The surface we want to cover belongs to a single-stranded DNA-binding protein from an unclassified Clostridium. It offers an exposed strand edge, a hydrophobic patch bordered by charges, and a neighboring loop.

Here is the target: MNEVFIIGKIITEVKFNFILKSKHISVSRFKIMTVYDKQEINITAYDEMADYVYVNIKQGNFVMINGYLKNDGVVLKDIEKKII

And here is our 70-residue starting minibinder: DKIDEIAKEMFKKALKKAIEIARKYFGNAKITPTKLKPGAIIQVRQESPNKVIITAYQKGKTQELELKKN

The binder's first strand pairs with the target's edge from M1 to I7, its helix lies across target F5, I7, F62 and M64, and a binder loop reaches target D37. Every structure and outcome we will see is a model's prediction, untested by experiment. Mutations are always in the binder, and each set is made on the best design so far, our working design.

## Design 1: Q58R + K59G

We begin with Q58, on the second strand, which only grazes target D37, and K59, in the following loop, which hydrogen-bonds to D37 through the backbone. Relative to the start, Q58R + K59G is predicted to strengthen the association. R58 now rests against target Y36, while G59 keeps the backbone bond. Arginine's long, flat side chain plausibly suits an aromatic ring, though either mutation could be responsible. This becomes our working design.

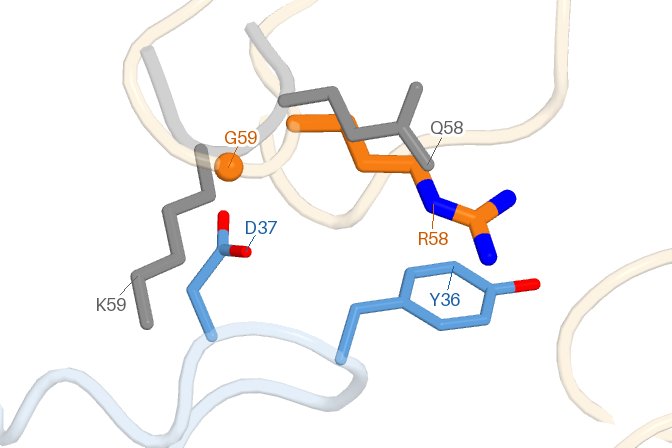
Q58R + K59G beside target Y36 and D37, with old side chains gray, new ones orange and target residues blue. Here and below, any dashes link polar atoms that lie close in one sampled model; the discussion ignores those that don't recur across predictions.

## Design 2: G39A

G39, in the loop before the first strand, brushes target I7 and Y36. If tested, G39A should come out ahead of the working design. Alanine touches those residues just as lightly, and some strand packing is lost, so the contacts don't explain the gain. Perhaps it stiffens the loop. We carry it forward.

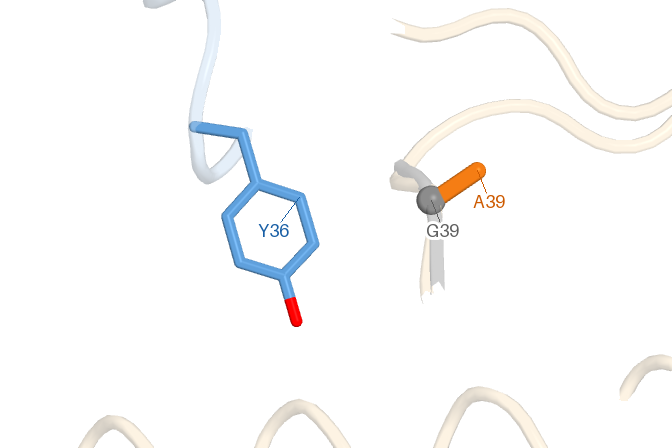
G39A near target Y36.

## Design 3: Q43L

On the first strand, Q43 hydrogen-bonds to target N2. Swapping in Q43L is expected to leave an about equally good binder. Leucine gives up that bond and leans on target L69, while binder Q46 loses its backbone bond to target M1. Hydrophobic contact may offset the lost hydrogen bonding. We keep glutamine.

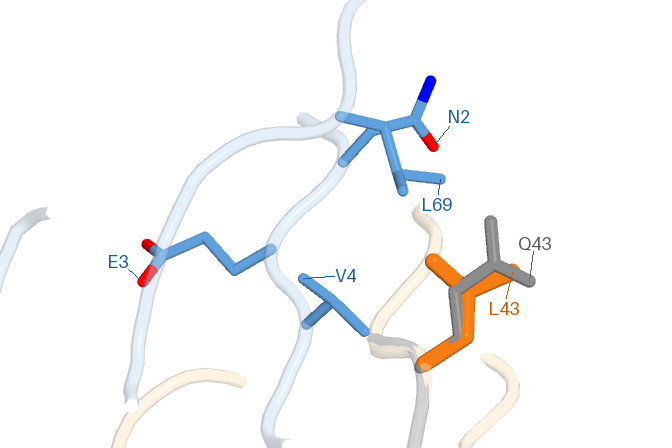
Q43L with target N2, E3, V4 and L69.

## Design 4: K13H + I42W

K13, on the helix, forms a salt bridge with target E80, and I42, on the first strand, pairs backbone to backbone with target F5. After K13H + I42W, the predicted affinity is lower. H13 meets target F5 and M64 but has no salt bridge. W42 keeps the pairing, yet the start of the helix shifts from target F62 toward Y36. The lost charge or tryptophan's bulk could be responsible, and we keep neither.

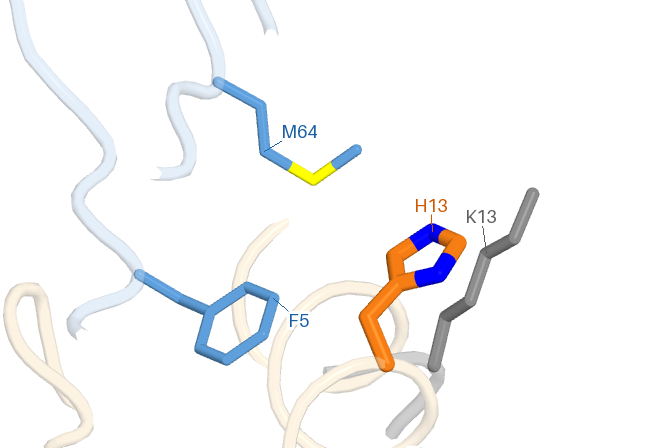
K13H near target F5 and M64, with the old binder laid onto the new pose.

## Design 5: R58P + G59K

R58 lies against target Y36, and G59 makes the backbone bond to target D37. Relative to the working design, R58P + G59K weakens the modelled association. Both contacts fade to glancing ones. Lysine made that bond in the starting design, so I suspect proline, which removes arginine's reach and constrains the backbone. We discard the pair.

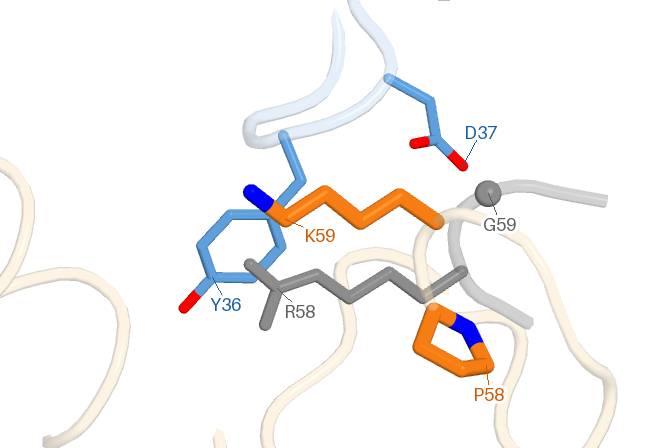
R58P + G59K beside target Y36 and D37.

## Design 6: A18F + P38M

A18, on the helix, sits against target F5, and P38, in a loop, against target Y36. In a test, A18F + P38M should fall far behind the working design. F18 finds no stable contact, M38 hardly reaches Y36, and the helix slips off target F62. A large ring may not fit where alanine did, although losing proline's rigidity could also matter. Both are dropped.

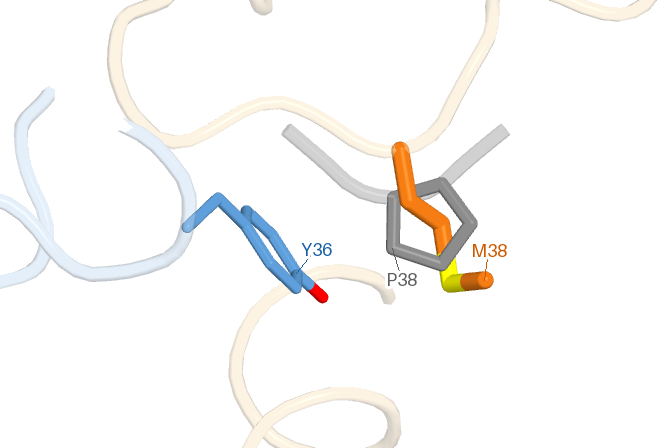
P38M beside target Y36.

## Design 7: I6V

Early in the helix, binder I6 touches target F62 and K82. Swapping in I6V should leave the binder about as good as before. Valine holds both contacts and also meets target I84, so either branched hydrophobic residue seems to serve. The working design stays as it is.

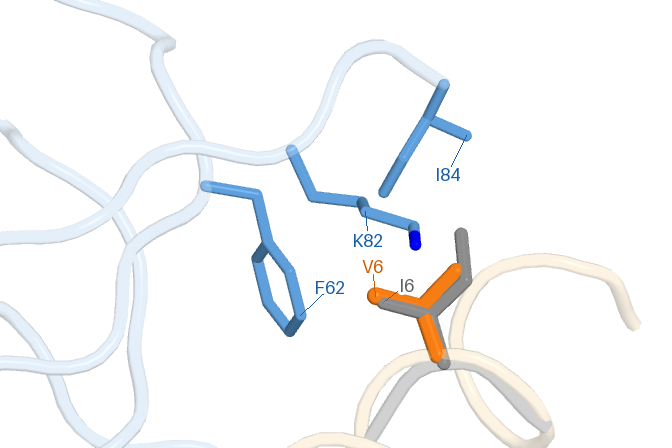
I6V among target F62, K82 and I84.

## Design 8: E9Q + K13E + I42V + G59A

Binder E9 has no lasting target contact here, K13 bridges to target E80, and I42 and G59 make backbone bonds to target F5 and D37. After E9Q + K13E + I42V + G59A, the computed affinity is lower. Q9 stays unengaged, and both backbone bonds survive. E13 gains a salt bridge with target K82 but puts a negative charge beside E80. That repulsion is a plausible cause, though it isn't isolated. We keep none of them.

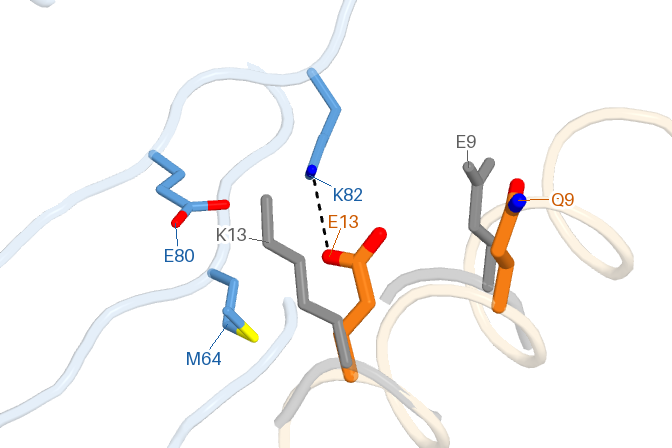
K13E + E9Q with target M64, E80 and K82.

## Design 9: Y25F + Q46F

Y25, late in the helix, touches target M1, and Q46, on the first strand, bonds to M1's backbone. Relative to the working design, Y25F + Q46F makes little predicted difference to the association. F25 loses steady contact and F46 only skims M1, while binder I41 regains contact with target I6. This end of the interface may simply be forgiving. We leave both out.

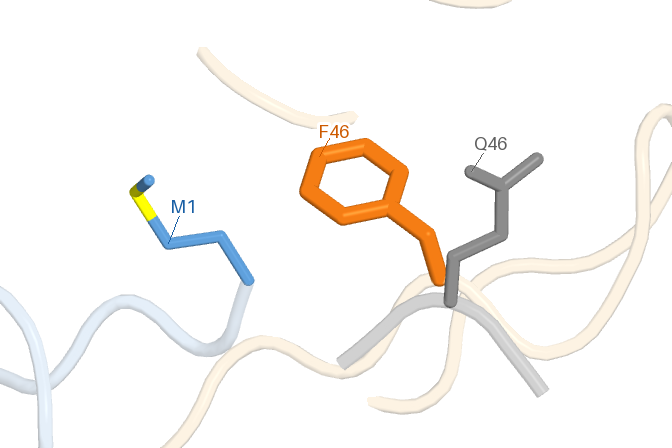
Q46F beside target M1.

## Design 10: R58F

We return to R58 and its contact with target Y36. If tested alone, R58F should trail the working design. Phenylalanine still lies against Y36, so merely touching the ring appears insufficient. Arginine's positive charge may favor both that ring and the nearby target D37. Arginine stays.

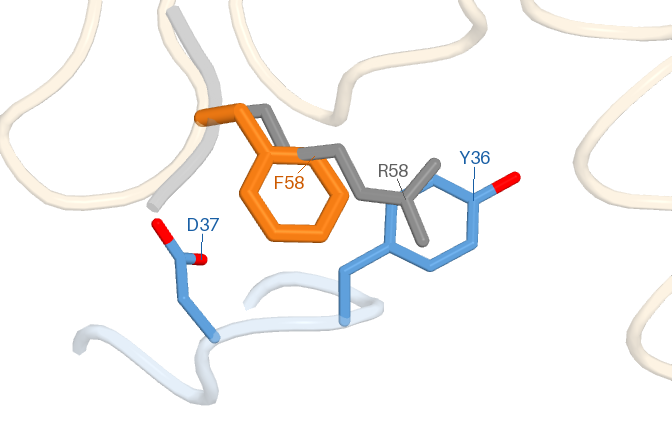
R58F with target Y36 and D37.

## Design 11: K17R + A18V + A40V + I42H

On the helix, K17 touches target F5 and M64 and bridges to E80, while A18 also meets F5. On the first strand, A40 and I42 pair with target I7 and F5, and A40 nestles against T34 and V35. Swapping in K17R + A18V + A40V + I42H is predicted to leave a far weaker binder. No reliable bound arrangement emerges, so we can't read new contacts. Crowding at the two alanine sites is one guess. We discard the set.

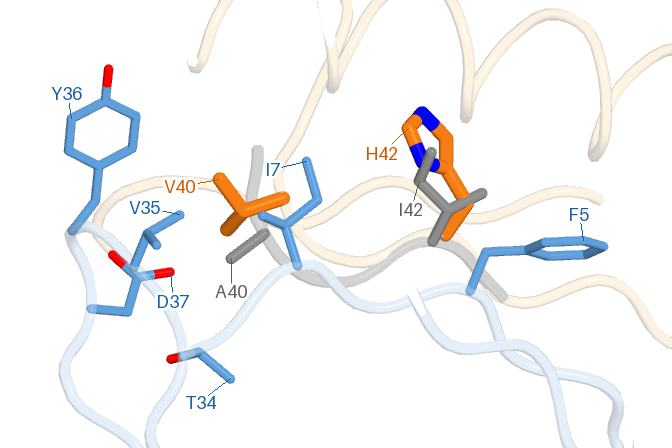
A40V + I42H with target F5, I7, T34, V35, Y36 and D37.

## Design 12: I6V + M10L + I42V + V52I

Binder I6 touches target F62 and K82, and M10 lies among target I7, F62, V63, M64 and K82. I42 pairs with target F5, and V52, on the second strand, touches target M1. After I6V + M10L + I42V + V52I, the predicted affinity is higher.

V6 adds target I84, L10 keeps methionine's partners except V63, and V42 and I52 preserve their predecessors' contacts. Binder K17 loses its salt bridge to target E80. Leucine may fill the hydrophobic patch with less flexibility to surrender, and valine suits a strand. I6V alone was neutral, which points to the other mutations or the combination. All four enter the working design.

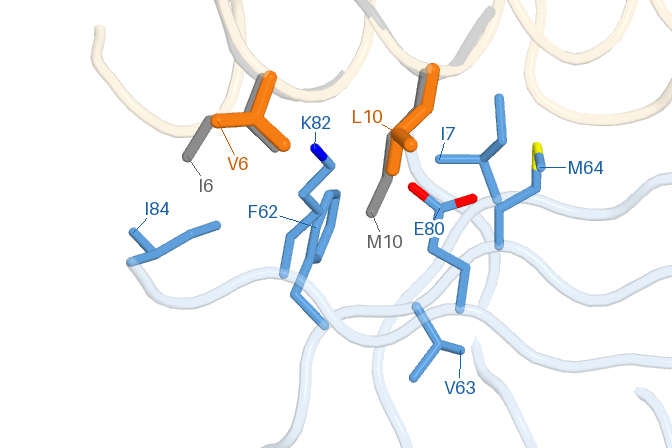
M10L + I6V against target I7, F62, V63, M64, E80, K82 and I84.

## Design 13: L10V + K17G + P38L + R45Y

L10 occupies the hydrophobic patch, K17 lies across target F5 and M64, P38 meets target Y36, and R45, on the first strand, grazes target M1 and N2. Relative to the working design, L10V + K17G + P38L + R45Y greatly weakens the predicted association. V10 picks up target F5 but loses F62 and K82, and G17 holds no steady contact. L38 retains Y36, and Y45 meets N2. Shortening the helix side chains probably leaves the patch poorly covered, and glycine may loosen the helix too. None is retained.

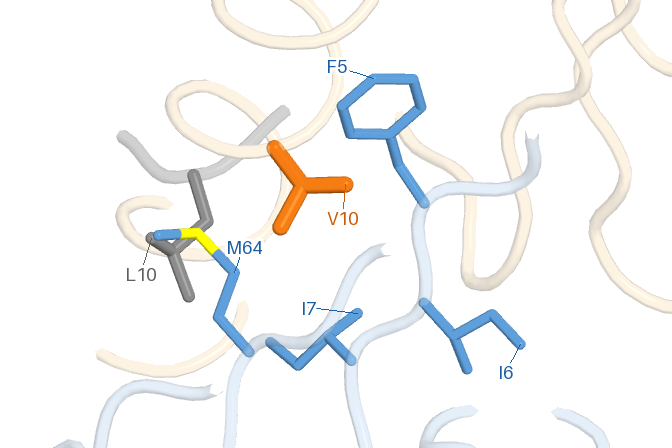
L10V with target F5, I6, I7 and M64, with the old binder laid onto the new pose.

## Design 14: A40T

A40 pairs with the backbone of target I7 and tucks against T34 and V35. Put to the test, A40T should finish behind the working design. Threonine keeps the pairing but trades T34 and V35 for target Y36, which binder P38 no longer contacts. The site seems too tight for a branched side chain, consistent with design 11. We keep alanine.

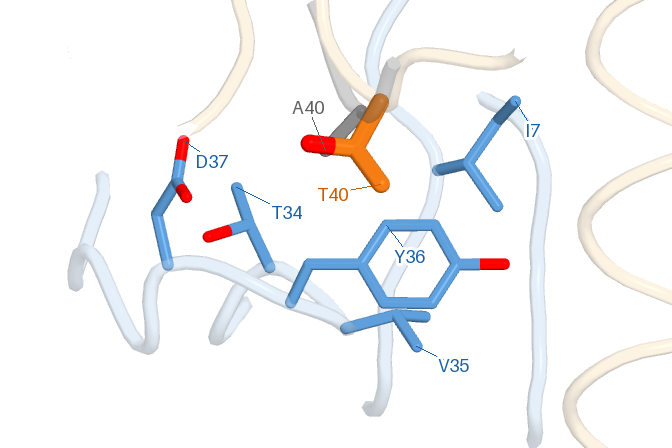
A40T with target I7, T34, V35, Y36 and D37.

## Design 15: A14D

In mid-helix, A14 faces target F5. Swapping in A14D is expected to give a weaker binder. Aspartate touches both F5 and target M64, but pressing a charge against hydrophobic residues is probably costly. Binder K17 also loses M64, and the salt bridge that binder E9 had acquired with target K82 breaks. Alanine remains.

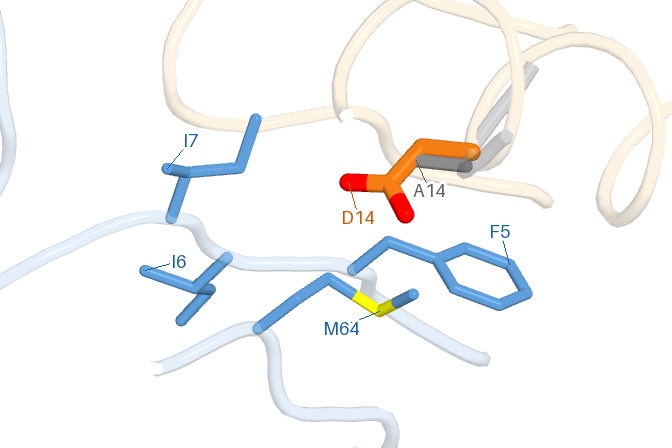
A14D against target F5, I6, I7 and M64.

## Design 16: Y57F

Y57, on the second strand, is only fleetingly in touch with target D37. After Y57F, the modelled affinity is about the same. Phenylalanine is equally peripheral, suggesting that the hydroxyl does little at the interface. We stay with tyrosine.

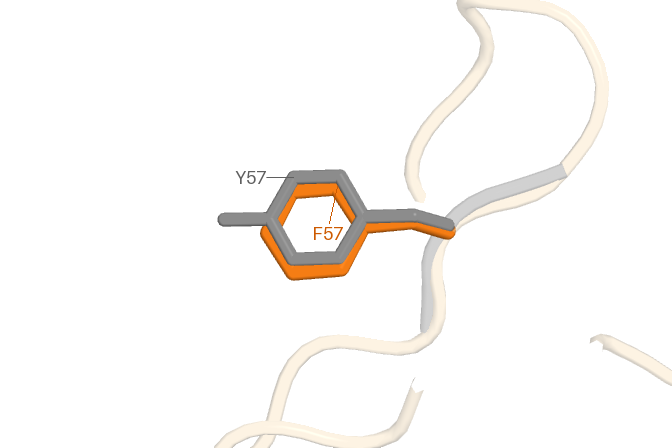
Y57F, with no target residue close enough to be drawn.

## Design 17: K17R

K17 stretches from the helix over target F5 and M64. Relative to the working design, K17R leaves the computed association essentially unchanged. Arginine keeps F5, gives up M64 and forms a salt bridge with target D78, apparently an even trade. This hints that K17R was not the main trouble in design 11. We retain lysine.

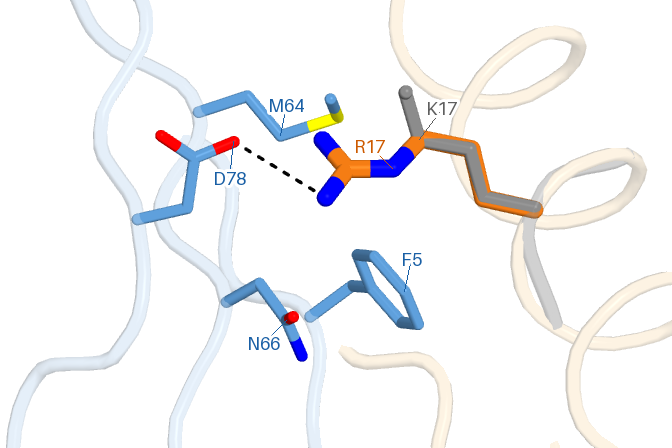
K17R with target F5, M64, N66 and D78.

## Design 18: A7D + I41K

Binder A7, on the helix, touches target V35, and binder I41, on the first strand, lies against target I6 and T34. If tested, A7D + I41K should land far behind the working design. D7 still meets V35, but K41 loses T34, and binder I3 and V6 come away from target F62. Both mutations put charges on largely nonpolar surface, a likely cost that we can't divide between them. Neither is kept.

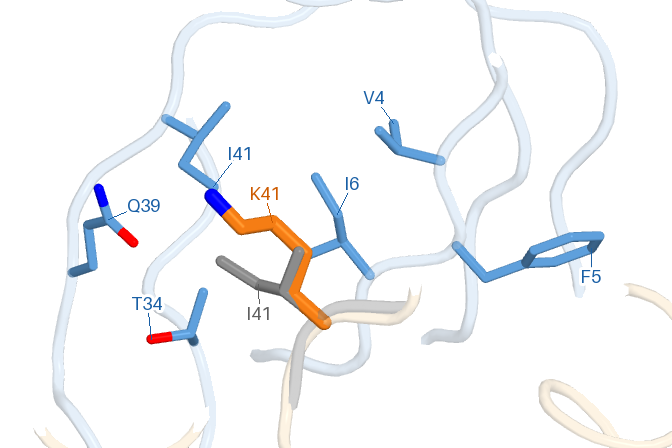
I41K with target V4, F5, I6, T34, Q39 and I41.

## What this target wants

The best overall is design 12, which carries I6V + M10L + G39A + I42V + V52I + Q58R + K59G. Its interface is modelled with confidence, and it is predicted to bind far better than the start.

Here is its sequence: DKIDEVAKELFKKALKKAIEIARKYFGNAKITPTKLKPAAIVQVRQESPNKIIITAYRGGKTQELELKKN

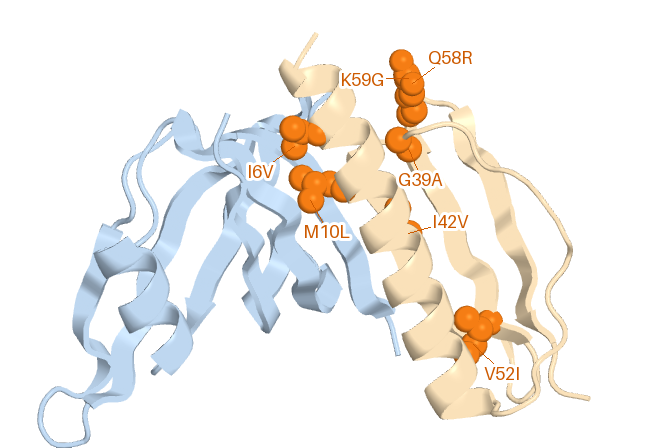
The final complex, with the target pale blue, the binder pale orange and side chains that differ from the start as orange spheres.

The predictions favor a binder that pairs with the target's strand edge, through binder positions 40, 42, 44 and 46, and covers the adjoining hydrophobic patch with a helix. On that helix, they favor valine or isoleucine at 6 and leucine at 10, facing target F62 and its neighbors. At 17, either lysine or arginine can lie across target F5. Lysine at 13 complements target E80.

Near target Y36 and D37, the favored binder has arginine at 58, glycine at 59, proline at 38 and alanine at 39. On the first strand, it has alanine at 40, isoleucine at 41 and valine at 42. Binder positions 25, 43 and 57, and even the backbone bond at 46, appear more forgiving.

The clearest things to avoid, each supported by a single mutation, are a negative charge at 14, threonine's extra bulk at 40 and phenylalanine in place of arginine at 58. More tentatively, the combined mutations argue against enlarging alanine 18, shortening 10 or 17, removing the positive charge at 13, and placing charges at 7 or 41.